# An Antibody Interface with a Bacterial Thioredoxin-Like Protein

The target is a bacterial protein containing a thioredoxin-like fold. The site considered here is built mostly from loops rich in tyrosine, bordered by helices and part of a strand.

Target sequence: MKDVILFKLTYCPHCKLALRLQEELFQAHPEWRDIPLQMIDEAEEPELANSYDYYYVPTYYVGGEKVHEGHAEREDIERVFCLAAEEPAAASVNGGQH

The binder is an antibody Fv, made of a heavy and a light variable domain.

Starting sequences: VH: QVQLQESGPGLVKPSETLSLTCTVSGFSSSIKLMHWVRQAPGKGLEWLGVIYKDGRTLYNTPFTSRLTISVDTSKNQFSLKLSSVTAADTAVYYCARDYLYYLDHWGQGTLVTVSS VL: EIVLTQSPDFQSVTPKEKVTITCRASQSDVAFFHWYQQKPDQSPKLLIKHASELDSGIPSRFSGSGSGTDFTLTINSLEAEDAATYYCQQDYYGITTFGQGTKLEIK

Modelled complex:
């Protein structure tokens, strides 16, 4: 398993959505709750957030590599945790729907 | 304490290029995003564009063909160039720092008049 | 493109009265939403961030609310120094839009 870092901001609607989708995925994948997850709030830890190369929350890093930046849908978050669990990417086709 | 100050010529002739600089002082950390906003006399605020620390830009659609925003990180200076100006480009021009997705510090603004 | 429409454009108000300014977005799912105050011959000043959080040093008579497409700025007991123009602003990952402004004057 690889470590996951999520940069977020408490009042951001897109971060709130990401956290809700993440919890839904953890209910469907209980084993993913064992993946080390660090959540960093930009306003609470601005120096730490500034040391990473990203601009927009939510942002997910897996094993030190940026995997997703900005608005996240369920499929984006699923991919993050698939990578962190070192599972093959799900055979899903993004049909061009955001 | 962070301060932003716009500077440049106050008078520009029609069809020429408006060129402005935003100088950052009292700021110890690098700015991730800087916006340019203008305000015609008696009118509302109009967003022009934003520049990222890495030099990428996003421009408001009406300005995409005329606007260039740039940064010199060694000098903590941000620049705006607007080509082919007309009287409609007469405005106060502001730079504004984006912090946590809101514009928390604004320059004092500089009036640019386009007149022959 | 998101358009922000403020209401009213202008209002003449009496001190101590309650003032309500609305801002409507043409599309839902506005990412970040803020209010600014601009007094004559001054730069805009951040007033309310993230729809409802007062910026540091802003008097508690100001409040903001709303989500989705409808946002409201309220001044519960207007003071003379509140005579200014108020702008709503949305941000969608760098793409920024301002409302047209609401000017408040004291009777």
């Amino acid at each position: 398993m690889k470590d996951v870092i999520l940069f977020k901001l408490t009042y951001c609607p897109h971060c709130k959505l990401a956290l809700r989708l993440q919890e839904e995925l953890f209910q469907a994948h209980p084993e993913w709750r064992d993946i080390p997850l660090q959540m960093i709030d930009e306003a609470e830890e601005p120096e730490l957030a500034n040391s990473y190369d990203y601009y927009y929350v939510p942002t997910y890093y897996v094993g030190g590599e940026k995997v997703h930046e900005g608005h996240a849908e369920r499929e984006d978050i699923e991919r993050v945790f698939c990578l962190a669990a070192e599972e093959p990417a799900a055979a899903s086709v993004n049909g061009g729907q955001h | 304490q962070v301060q932003l100050q716009e500077s440049g010529p106050g008078l520009v002739k029609p069809s020429e290029t408006l060129s402005l600089t935003c100088t950052v002082s009292g700021f110890s950390s690098s700015i991730k995003l800087m916006h340019w906003v203008r305000q015609a006399p008696g009118k509302g605020l109009e967003w022009l564009g934003v520049i990222y620390k890495d030099g990428r830009t996003l421009y408001n659609t009406p300005f995409t063909s005329r606007l260039t925003i740039s940064v010199d990180t060694s000098k903590n200076q941000f620049s705006l160039k607007l080509s082919s100006v007309t009287a409609a480009d007469t405005a106060v021009y502001y730079c504004a720092r984006d912090y946590l997705y809101y514009l928390d510090h604004w320059g004092q603004g500089t009036l640019v008049t386009v007149s022959s | 493109e998101i358009v922000l429409t403020q209401s009213p454009d202008f209002q003449s108000v009496t001190p101590k009265e309650k003032v309500t300014i609305t801002c409507r977005a043409s599309q839902s799912d506005v990412a970040f939403f803020h209010w600014y105050q601009q007094k004559p011959d001054q730069s805009p000043k951040l007033l309310i961030k993230h729809a409802s959080e007062l910026d540091s040093g802003i008097p508690s008579r100001f409040s903001g609310s709303g989500s989705g497409t409808d946002f409201t700025l309220t001044i519960n007991s207007l003071e003379a120094e509140d005579a200014a123009t108020y702008y709503c602003q949305q941000d969608y990952y760098g793409i920024t839009t301002f409302g047209q402004g609401t000017k408040l004057e004291i009777k």

All structures and binding outcomes described here are computed, not measured. Residues are numbered sequentially along each chain, without an antibody numbering scheme. Each step makes one or two swaps in the template, the best design so far.

## The loops around target Tyr56

Step 1 combines heavy Tyr101→Ile with light Tyr93→Arg, and the predicted effect on binding is strongly unfavorable. In the template, heavy Tyr101 of CDR-H3 lies against target Leu9, Glu42, Tyr56 and Val57, hydrogen bonding to Glu42 and to the backbone of Tyr55 and Val57. Light Tyr93 of CDR-L3 meets target His14, Tyr56, Gly70 and His71, and bonds to the His71 backbone. The variant cannot be placed reliably on the target. Losing these rings and their hydroxyls is a likely cause, though the shares cannot be separated.

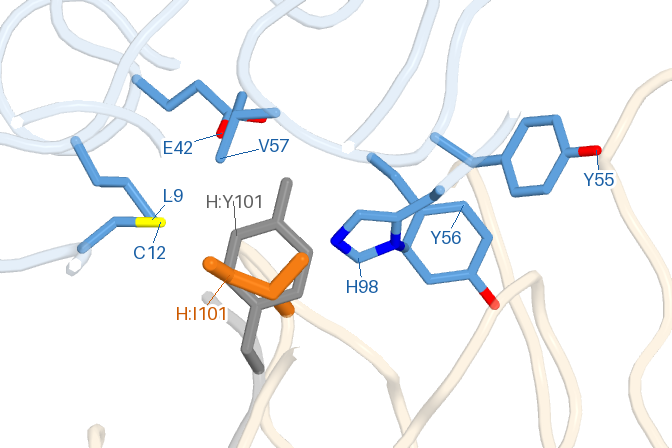
Heavy Tyr101→Ile near target Leu9, Glu42, Tyr55, Tyr56 and Val57, with the old side chain gray, the new one orange and target residues blue. These views use one predicted model apiece and draw its polar contacts as dashes; the text counts only contacts that most of the models share.

In step 2, incorporating light Tyr93→Phe and Gly94→Lys is expected to reduce affinity. Phenylalanine keeps the contact with target Tyr56, but it has no hydroxyl to offer the His71 backbone and no longer rests on His14, Gly70 or His71. The lysine leans on target Tyr56, which glycine only grazes, while heavy Leu33 loses its contact with that residue and heavy Asp54 releases target Tyr55. Either swap could be responsible, and neither is kept.

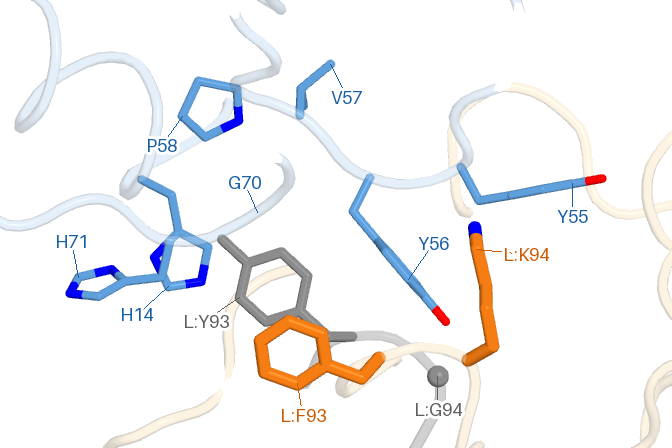
Light Tyr93→Phe and Gly94→Lys near target His14, Tyr56, Gly70 and His71.

If we introduce heavy Tyr52→Val and light Asp29→Thr in step 3, the prediction is looser binding. Heavy Tyr52, in CDR-H2, lies against target Tyr55 and Tyr56 and hydrogen bonds to the latter, whereas light Asp29, in CDR-L1, has no lasting contact. Valine may be too short to reach the target rings, but the variant has no dependable bound structure in which to check this.

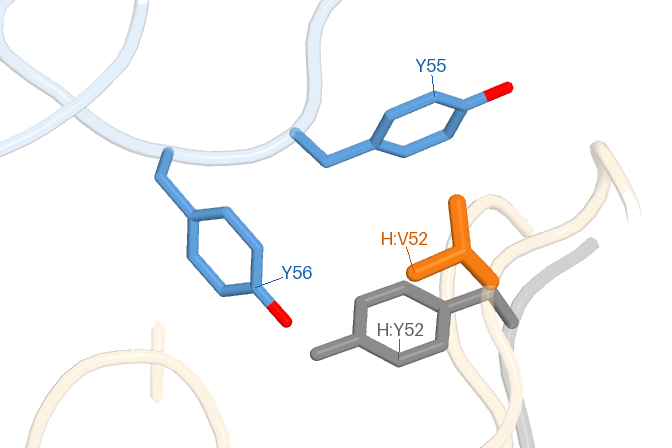
Heavy Tyr52→Val beside target Tyr55 and Tyr56.

Step 4, light Ala31→Tyr with light Glu53→Gln, is worth a look because it improves predicted binding. The CDR-L1 alanine only brushes target Pro13 and His14. Tyrosine settles against target His14 and Tyr56, bonds through its own backbone to His14, and forms a hydrogen bond to the Val57 backbone. In CDR-L2, glutamine makes fuller contact with target Tyr11. These gains apparently outweigh the loss of contact between heavy Leu33 and target Tyr56, and between heavy Asp54 and target Tyr55. The swaps share the credit, and both enter the template.

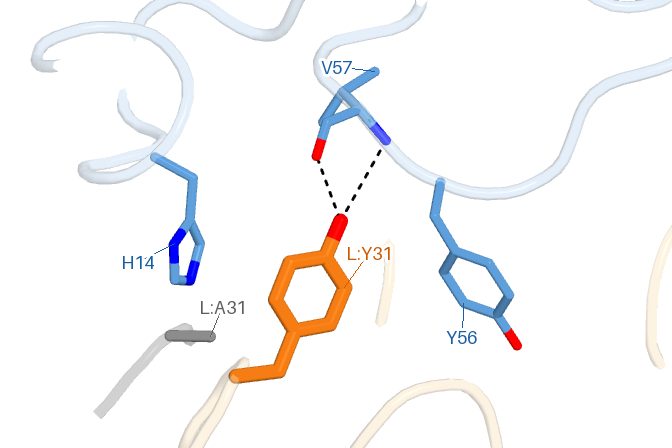
Light Ala31→Tyr with target His14, Tyr56 and Val57.

For step 5, light Tyr93→Arg alone, the computed effect is strongly unfavorable. The template's tyrosine touches target Tyr56 and Gly70, bonds to the His71 backbone, and uses its own backbone to bond to Tyr56. With arginine, no reliable bound arrangement emerges, even though heavy Tyr101 is intact. A flexible, charged side chain seems a poor substitute for the phenol ring here.

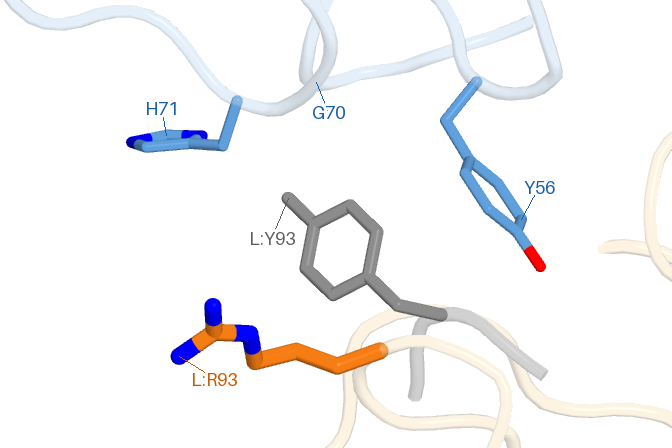
Light Tyr93→Arg, with the variant laid onto the earlier design's pose, near target Tyr56, Gly70 and His71.

## The surface around target Glu42, Asn50 and Tyr55

Incorporating heavy Lys32→Tyr and light Gln53→Phe in step 6 is predicted to reduce affinity. The CDR-H1 lysine runs along target Asn50 and Tyr55 and bonds to the Tyr54 backbone, but tyrosine finds no stable partner. Light Phe53 preserves the contact with target Tyr11. Elsewhere, heavy Lys53 gains a bond to target Asn50, while heavy Tyr52 lets go of target Tyr56. The lost lysine contacts are a plausible cause, although that swap is not tested alone.

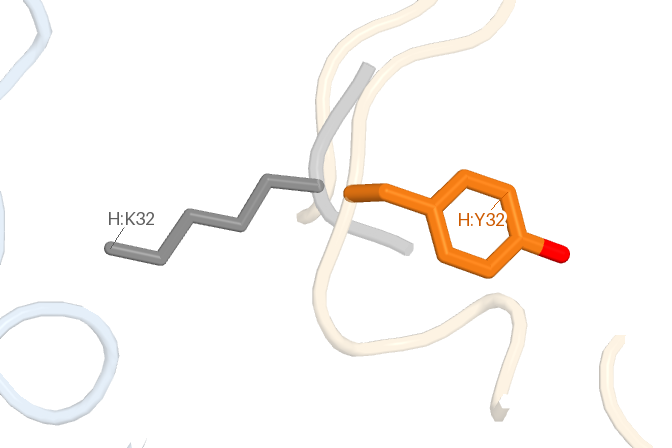
Heavy Lys32→Tyr, with the old binder laid onto the new pose and no target residue near enough to draw.

If we introduce heavy Leu100→Arg and light Gln53→Thr in step 7, we see looser binding in the model. The CDR-H3 leucine sits against target Leu9, Glu42 and Ala43. Arginine retains only Glu42 of these, forming a salt bridge with it and a hydrogen bond to target Asn50, while threonine loses touch with target Tyr11. The binder also shifts: light Tyr93 gains contacts, but light Tyr31 leaves target His14 and heavy Tyr101 loses its bond to the target Tyr55 backbone.

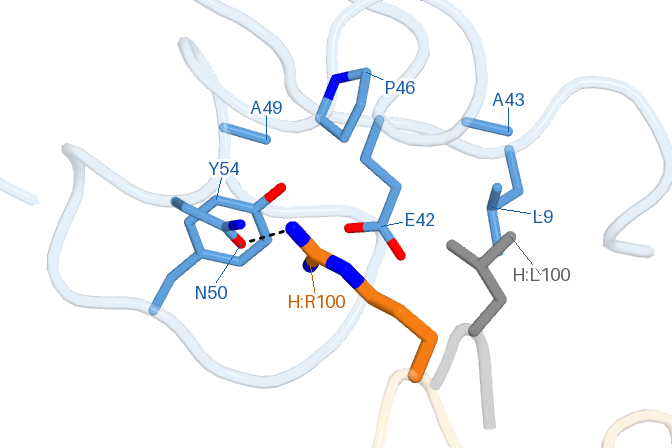
Heavy Leu100→Arg among target Leu9, Glu42, Ala43 and Asn50.

Step 8, heavy Tyr52→Arg with heavy Arg56→Phe, deserves a look because it leaves predicted binding about the same. Heavy Arg52 still lies against target Tyr55 but gives up the packing and hydrogen bond with Tyr56. Heavy Phe56 makes no steady contact, and light Tyr31 and Phe32 pick up target His71 and Tyr56, respectively. The lost bond may be dispensable, or these gains may offset it. The template is unchanged.

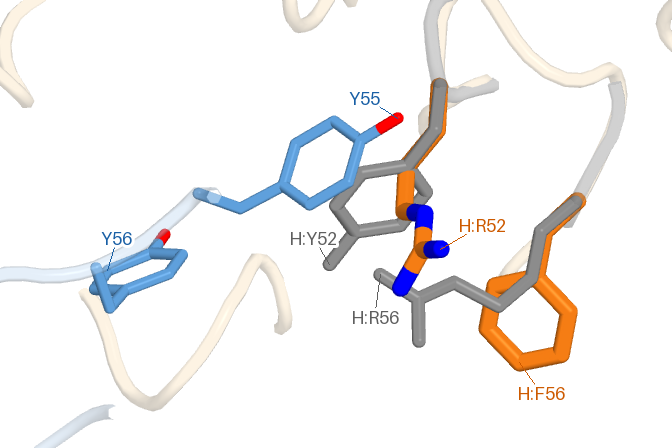
Heavy Tyr52→Arg and Arg56→Phe with target Tyr55 and Tyr56.

Step 9 isolates heavy Leu100→Arg, and its predicted effect on binding is unfavorable. Arginine again forms a salt bridge with target Glu42 and a hydrogen bond to Asn50, and again abandons Leu9 and Ala43. Charged groups must shed water to pair at an interface, so the new bridge may not repay both that cost and the loss of nonpolar packing.

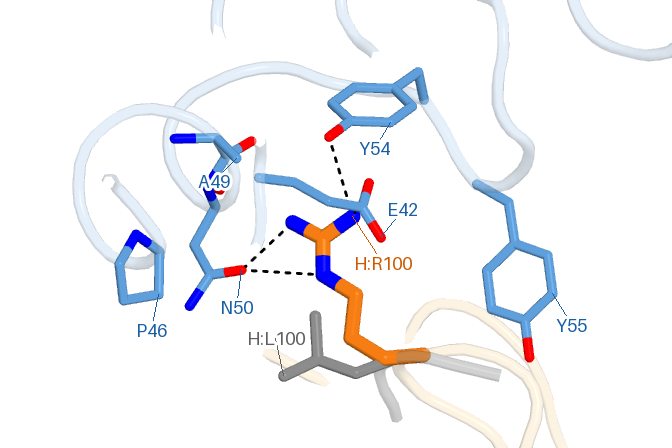
Heavy Leu100→Arg, with the old binder laid onto the new pose, near target Glu42, Pro46, Ala49 and Asn50.

In step 10, incorporating heavy Leu100→Phe and light Asp91→Met is expected to reduce affinity sharply. Phenylalanine stays on target Glu42 but trades Leu9 and Ala43 for Pro46 and Ala49. Methionine, in CDR-L3, loses the aspartate's faint contact with target Tyr56. Light Tyr31 and Tyr93 also lose interactions with that residue, and the former loses its bond to target His14. Leucine's shape may matter as well as its hydrophobicity, though the light-chain swap could also account for the decline.

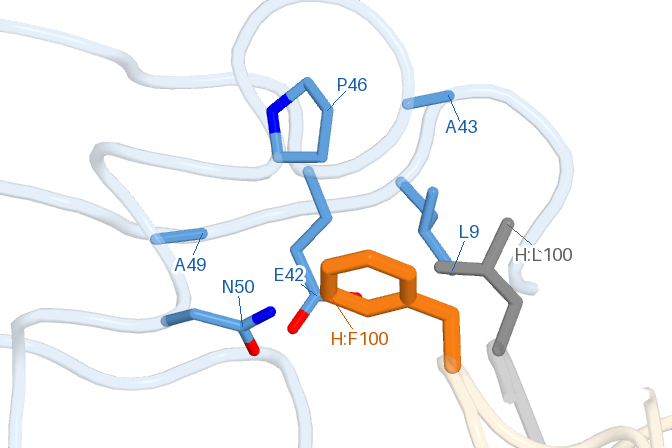
Heavy Leu100→Phe with target Leu9, Glu42, Ala43, Pro46 and Ala49.

## The target's Tyr55–Val57 loop

If we introduce light Gln53→Val and Tyr93→Asn in step 11, modelled binding loosens. Valine maintains contact with target Tyr11. Asparagine keeps the bond from its own backbone to target Tyr56, but loses the ring's packing against Tyr56 and Gly70 and the bond to the His71 backbone. New contacts elsewhere, including a salt bridge from heavy Lys32 to target Glu42, apparently do not compensate.

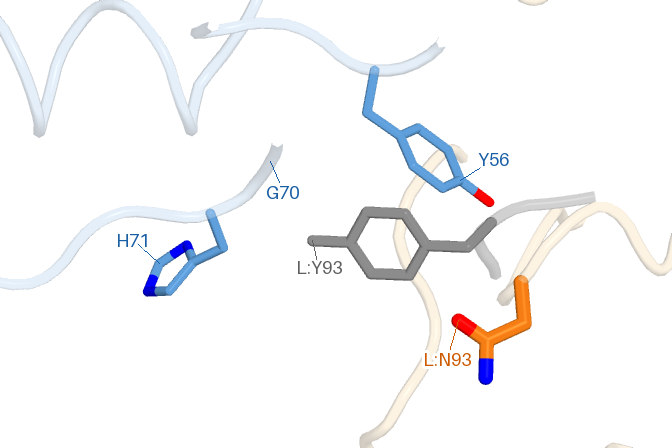
Light Tyr93→Asn near target Tyr56, Gly70 and His71.

Step 12, heavy Tyr101→Thr, is worth examining because it severely impairs predicted binding. Threonine merely grazes target Tyr56. The packing against target Leu9, Glu42 and Val57 disappears, as do the hydrogen bonds to Glu42 and the loop backbone. Heavy Leu100 and light Tyr31 and Tyr93 lose contacts too, suggesting that this tyrosine both anchors CDR-H3 and steadies the surrounding interface.

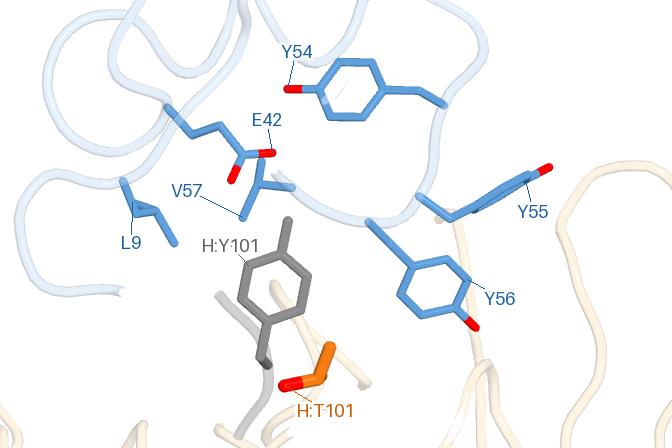
Heavy Tyr101→Thr among target Leu9, Glu42, Tyr55, Tyr56 and Val57.

For step 13, heavy Tyr52→Phe, the computed effect on binding is favorable. The ring remains against target Tyr55 but no longer touches or bonds to Tyr56, and light Tyr93 loses its backbone bond to that residue. In exchange, heavy Asp54 regains its packing and backbone bond with target Tyr55, and heavy Lys32 forms a salt bridge with target Glu42. Removing the hydroxyl may let CDR-H2 seat more comfortably. The swap joins the template.

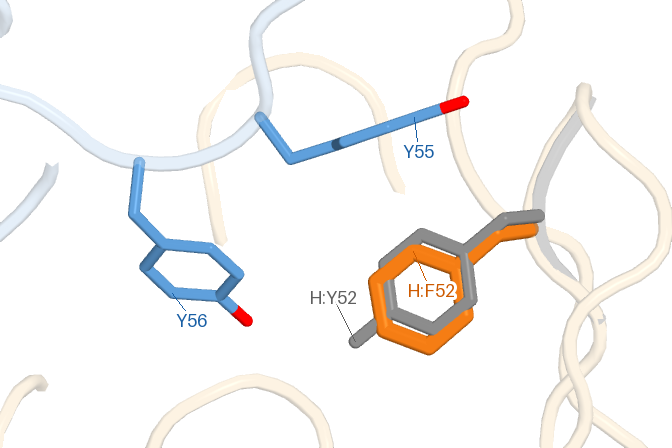
Heavy Tyr52→Phe beside target Tyr55 and Tyr56.

Incorporating heavy Phe52→Leu and Tyr101→His in step 14 is predicted to reduce affinity greatly. Leucine makes no lasting contact. Histidine retains bonds to target Glu42 and the Tyr55 backbone, but does not reach Leu9, Tyr56 or Val57. The binder shifts, forming some new contacts while losing those gained in step 13. Consistent with step 12, heavy position 101 appears to need tyrosine's full reach, although the leucine may contribute to the loss.

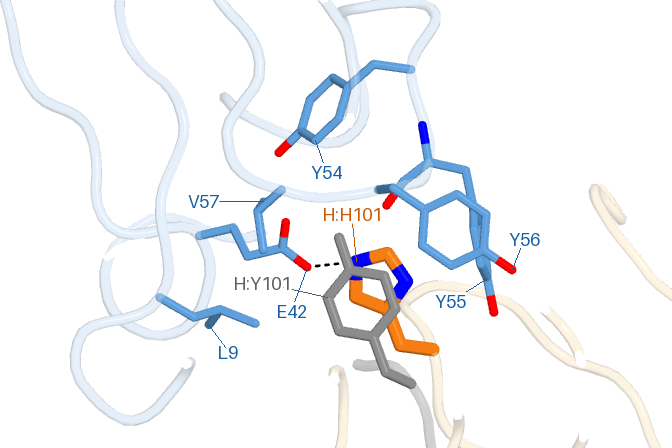
Heavy Tyr101→His with target Leu9, Glu42, Tyr55, Tyr56 and Val57.

## The first CDR loops and their neighbors

If we introduce light Tyr31→Ile and Gln53→Asp in step 15, the prediction is much looser binding. In this template, light Tyr31 spans target His14, Tyr56, Gly70 and His71 and bonds to the backbone of Val57 and His71. Isoleucine, like the original alanine, only skims target Pro13 and His14, and aspartate leaves Tyr11. The gains of step 13 vanish as well. The result suggests that aliphatic bulk cannot replace the tyrosine, but these two positions again change together.

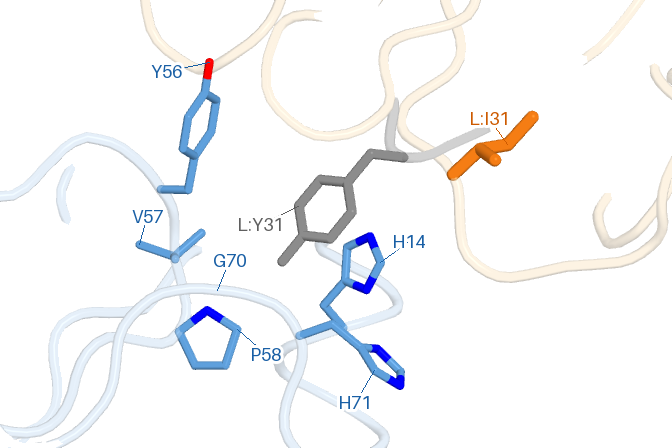
Light Tyr31→Ile near target His14, Tyr56, Val57, Gly70 and His71.

Step 16, heavy Ser30→Asp, merits a look because it impairs predicted binding. The CDR-H1 serine scarcely reaches target Asn50, whereas aspartate rests against it and forms a hydrogen bond. The contacts therefore do not explain the result. The cost of partly burying a carboxylate is one possibility.

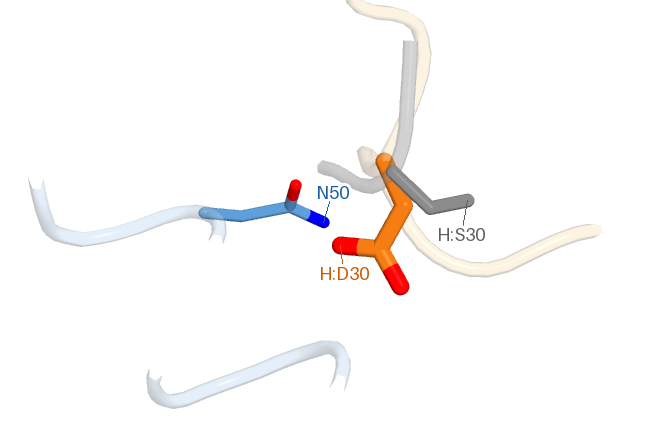
Heavy Ser30→Asp beside target Asn50.

For step 17, light Tyr93→Trp, the modelled effect is strongly unfavorable. Tryptophan still lies against target Tyr56 and Gly70, and its backbone bonds to Tyr56. However, the bond to the target His71 backbone is gone, and heavy Asp54 loses its packing against target Tyr55. Phenylalanine and asparagine miss the same bond, so the position of tyrosine's hydroxyl probably matters more than aromatic area.

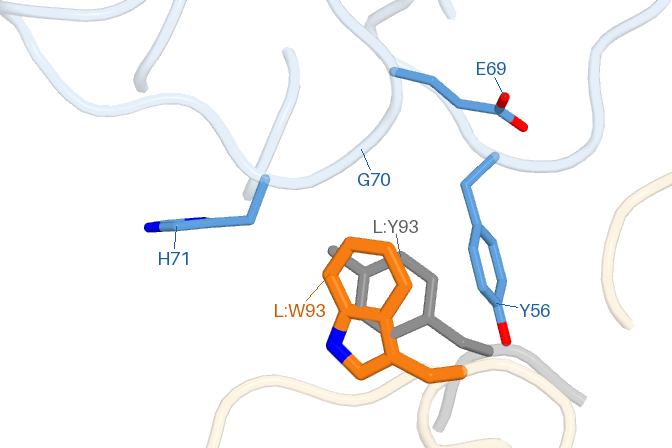
Light Tyr93→Trp with target Tyr56, Glu69, Gly70 and His71.

In step 18, incorporating heavy Ser30→Thr and Leu33→Lys is expected to boost affinity. Threonine, like serine, only brushes target Asn50. The template's leucine makes marginal contact with target Tyr55 and Tyr56, while lysine, with its long chain and terminal amine, hydrogen bonds to Tyr56. That bond is a plausible explanation, but neither swap is tested alone. Both are carried forward.

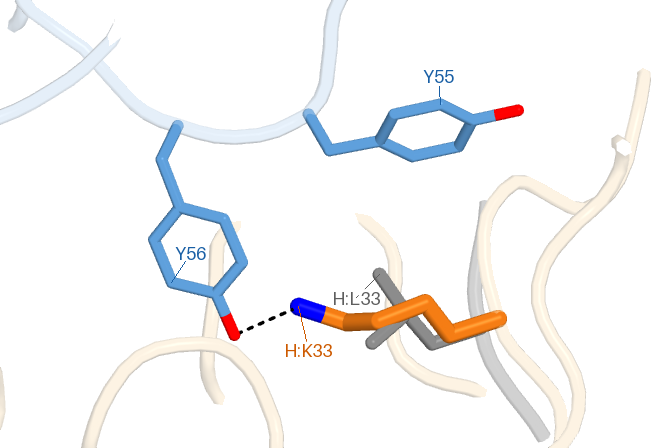
Heavy Leu33→Lys near target Tyr55 and Tyr56.

## The whole interface

The best design is the product of step 18, and it is predicted to bind far better than the starting antibody. It carries heavy Ser30→Thr, Leu33→Lys and Tyr52→Phe, together with light Ala31→Tyr and Glu53→Gln. Its interface is modelled with confidence.

Final sequences: VH: QVQLQESGPGLVKPSETLSLTCTVSGFSSTIKKMHWVRQAPGKGLEWLGVIFKDGRTLYNTPFTSRLTISVDTSKNQFSLKLSSVTAADTAVYYCARDYLYYLDHWGQGTLVTVSS VL: EIVLTQSPDFQSVTPKEKVTITCRASQSDVYFFHWYQQKPDQSPKLLIKHASQLDSGIPSRFSGSGSGTDFTLTINSLEAEDAATYYCQQDYYGITTFGQGTKLEIK

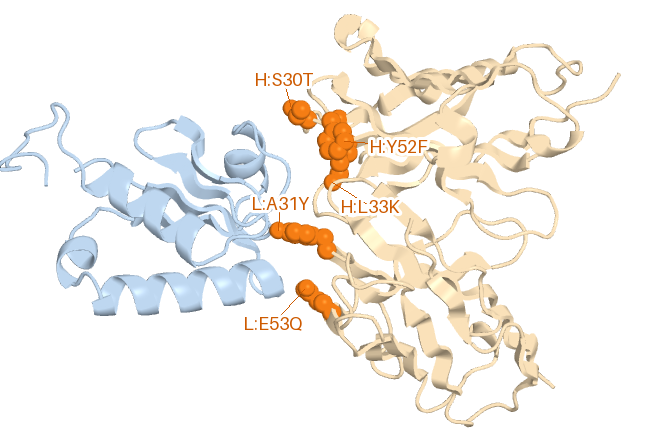
The final complex, with the target pale blue, the binder pale orange and side chains that differ from the start shown as orange spheres.

The predictions favor a binder that surrounds target Tyr55 and Tyr56 and uses tyrosines to combine ring packing with hydrogen bonds to the target backbone. The clearest cases are heavy Tyr101, between target Glu42 and Val57, and light Tyr93, which reaches target His71. Light Tyr31 appears to play a similar part, though its evidence comes from paired swaps.

Around these anchors, the models prefer leucine at heavy 100, against target Glu42 and Ala43, and phenylalanine at heavy 52, against target Tyr55. With less certainty, they favor hydrogen-bonding lysines at heavy 32 and 33, a small neutral residue at heavy 30, and glutamine at light 53 beside target Tyr11.

They argue against shortening heavy Tyr101, replacing light Tyr93 even with another aromatic residue, and placing arginine at heavy 100 or aspartate at heavy 30. Each of those charged residues adds polar contacts yet lowers predicted affinity, so a new bond should be weighed against the packing and hydration it displaces.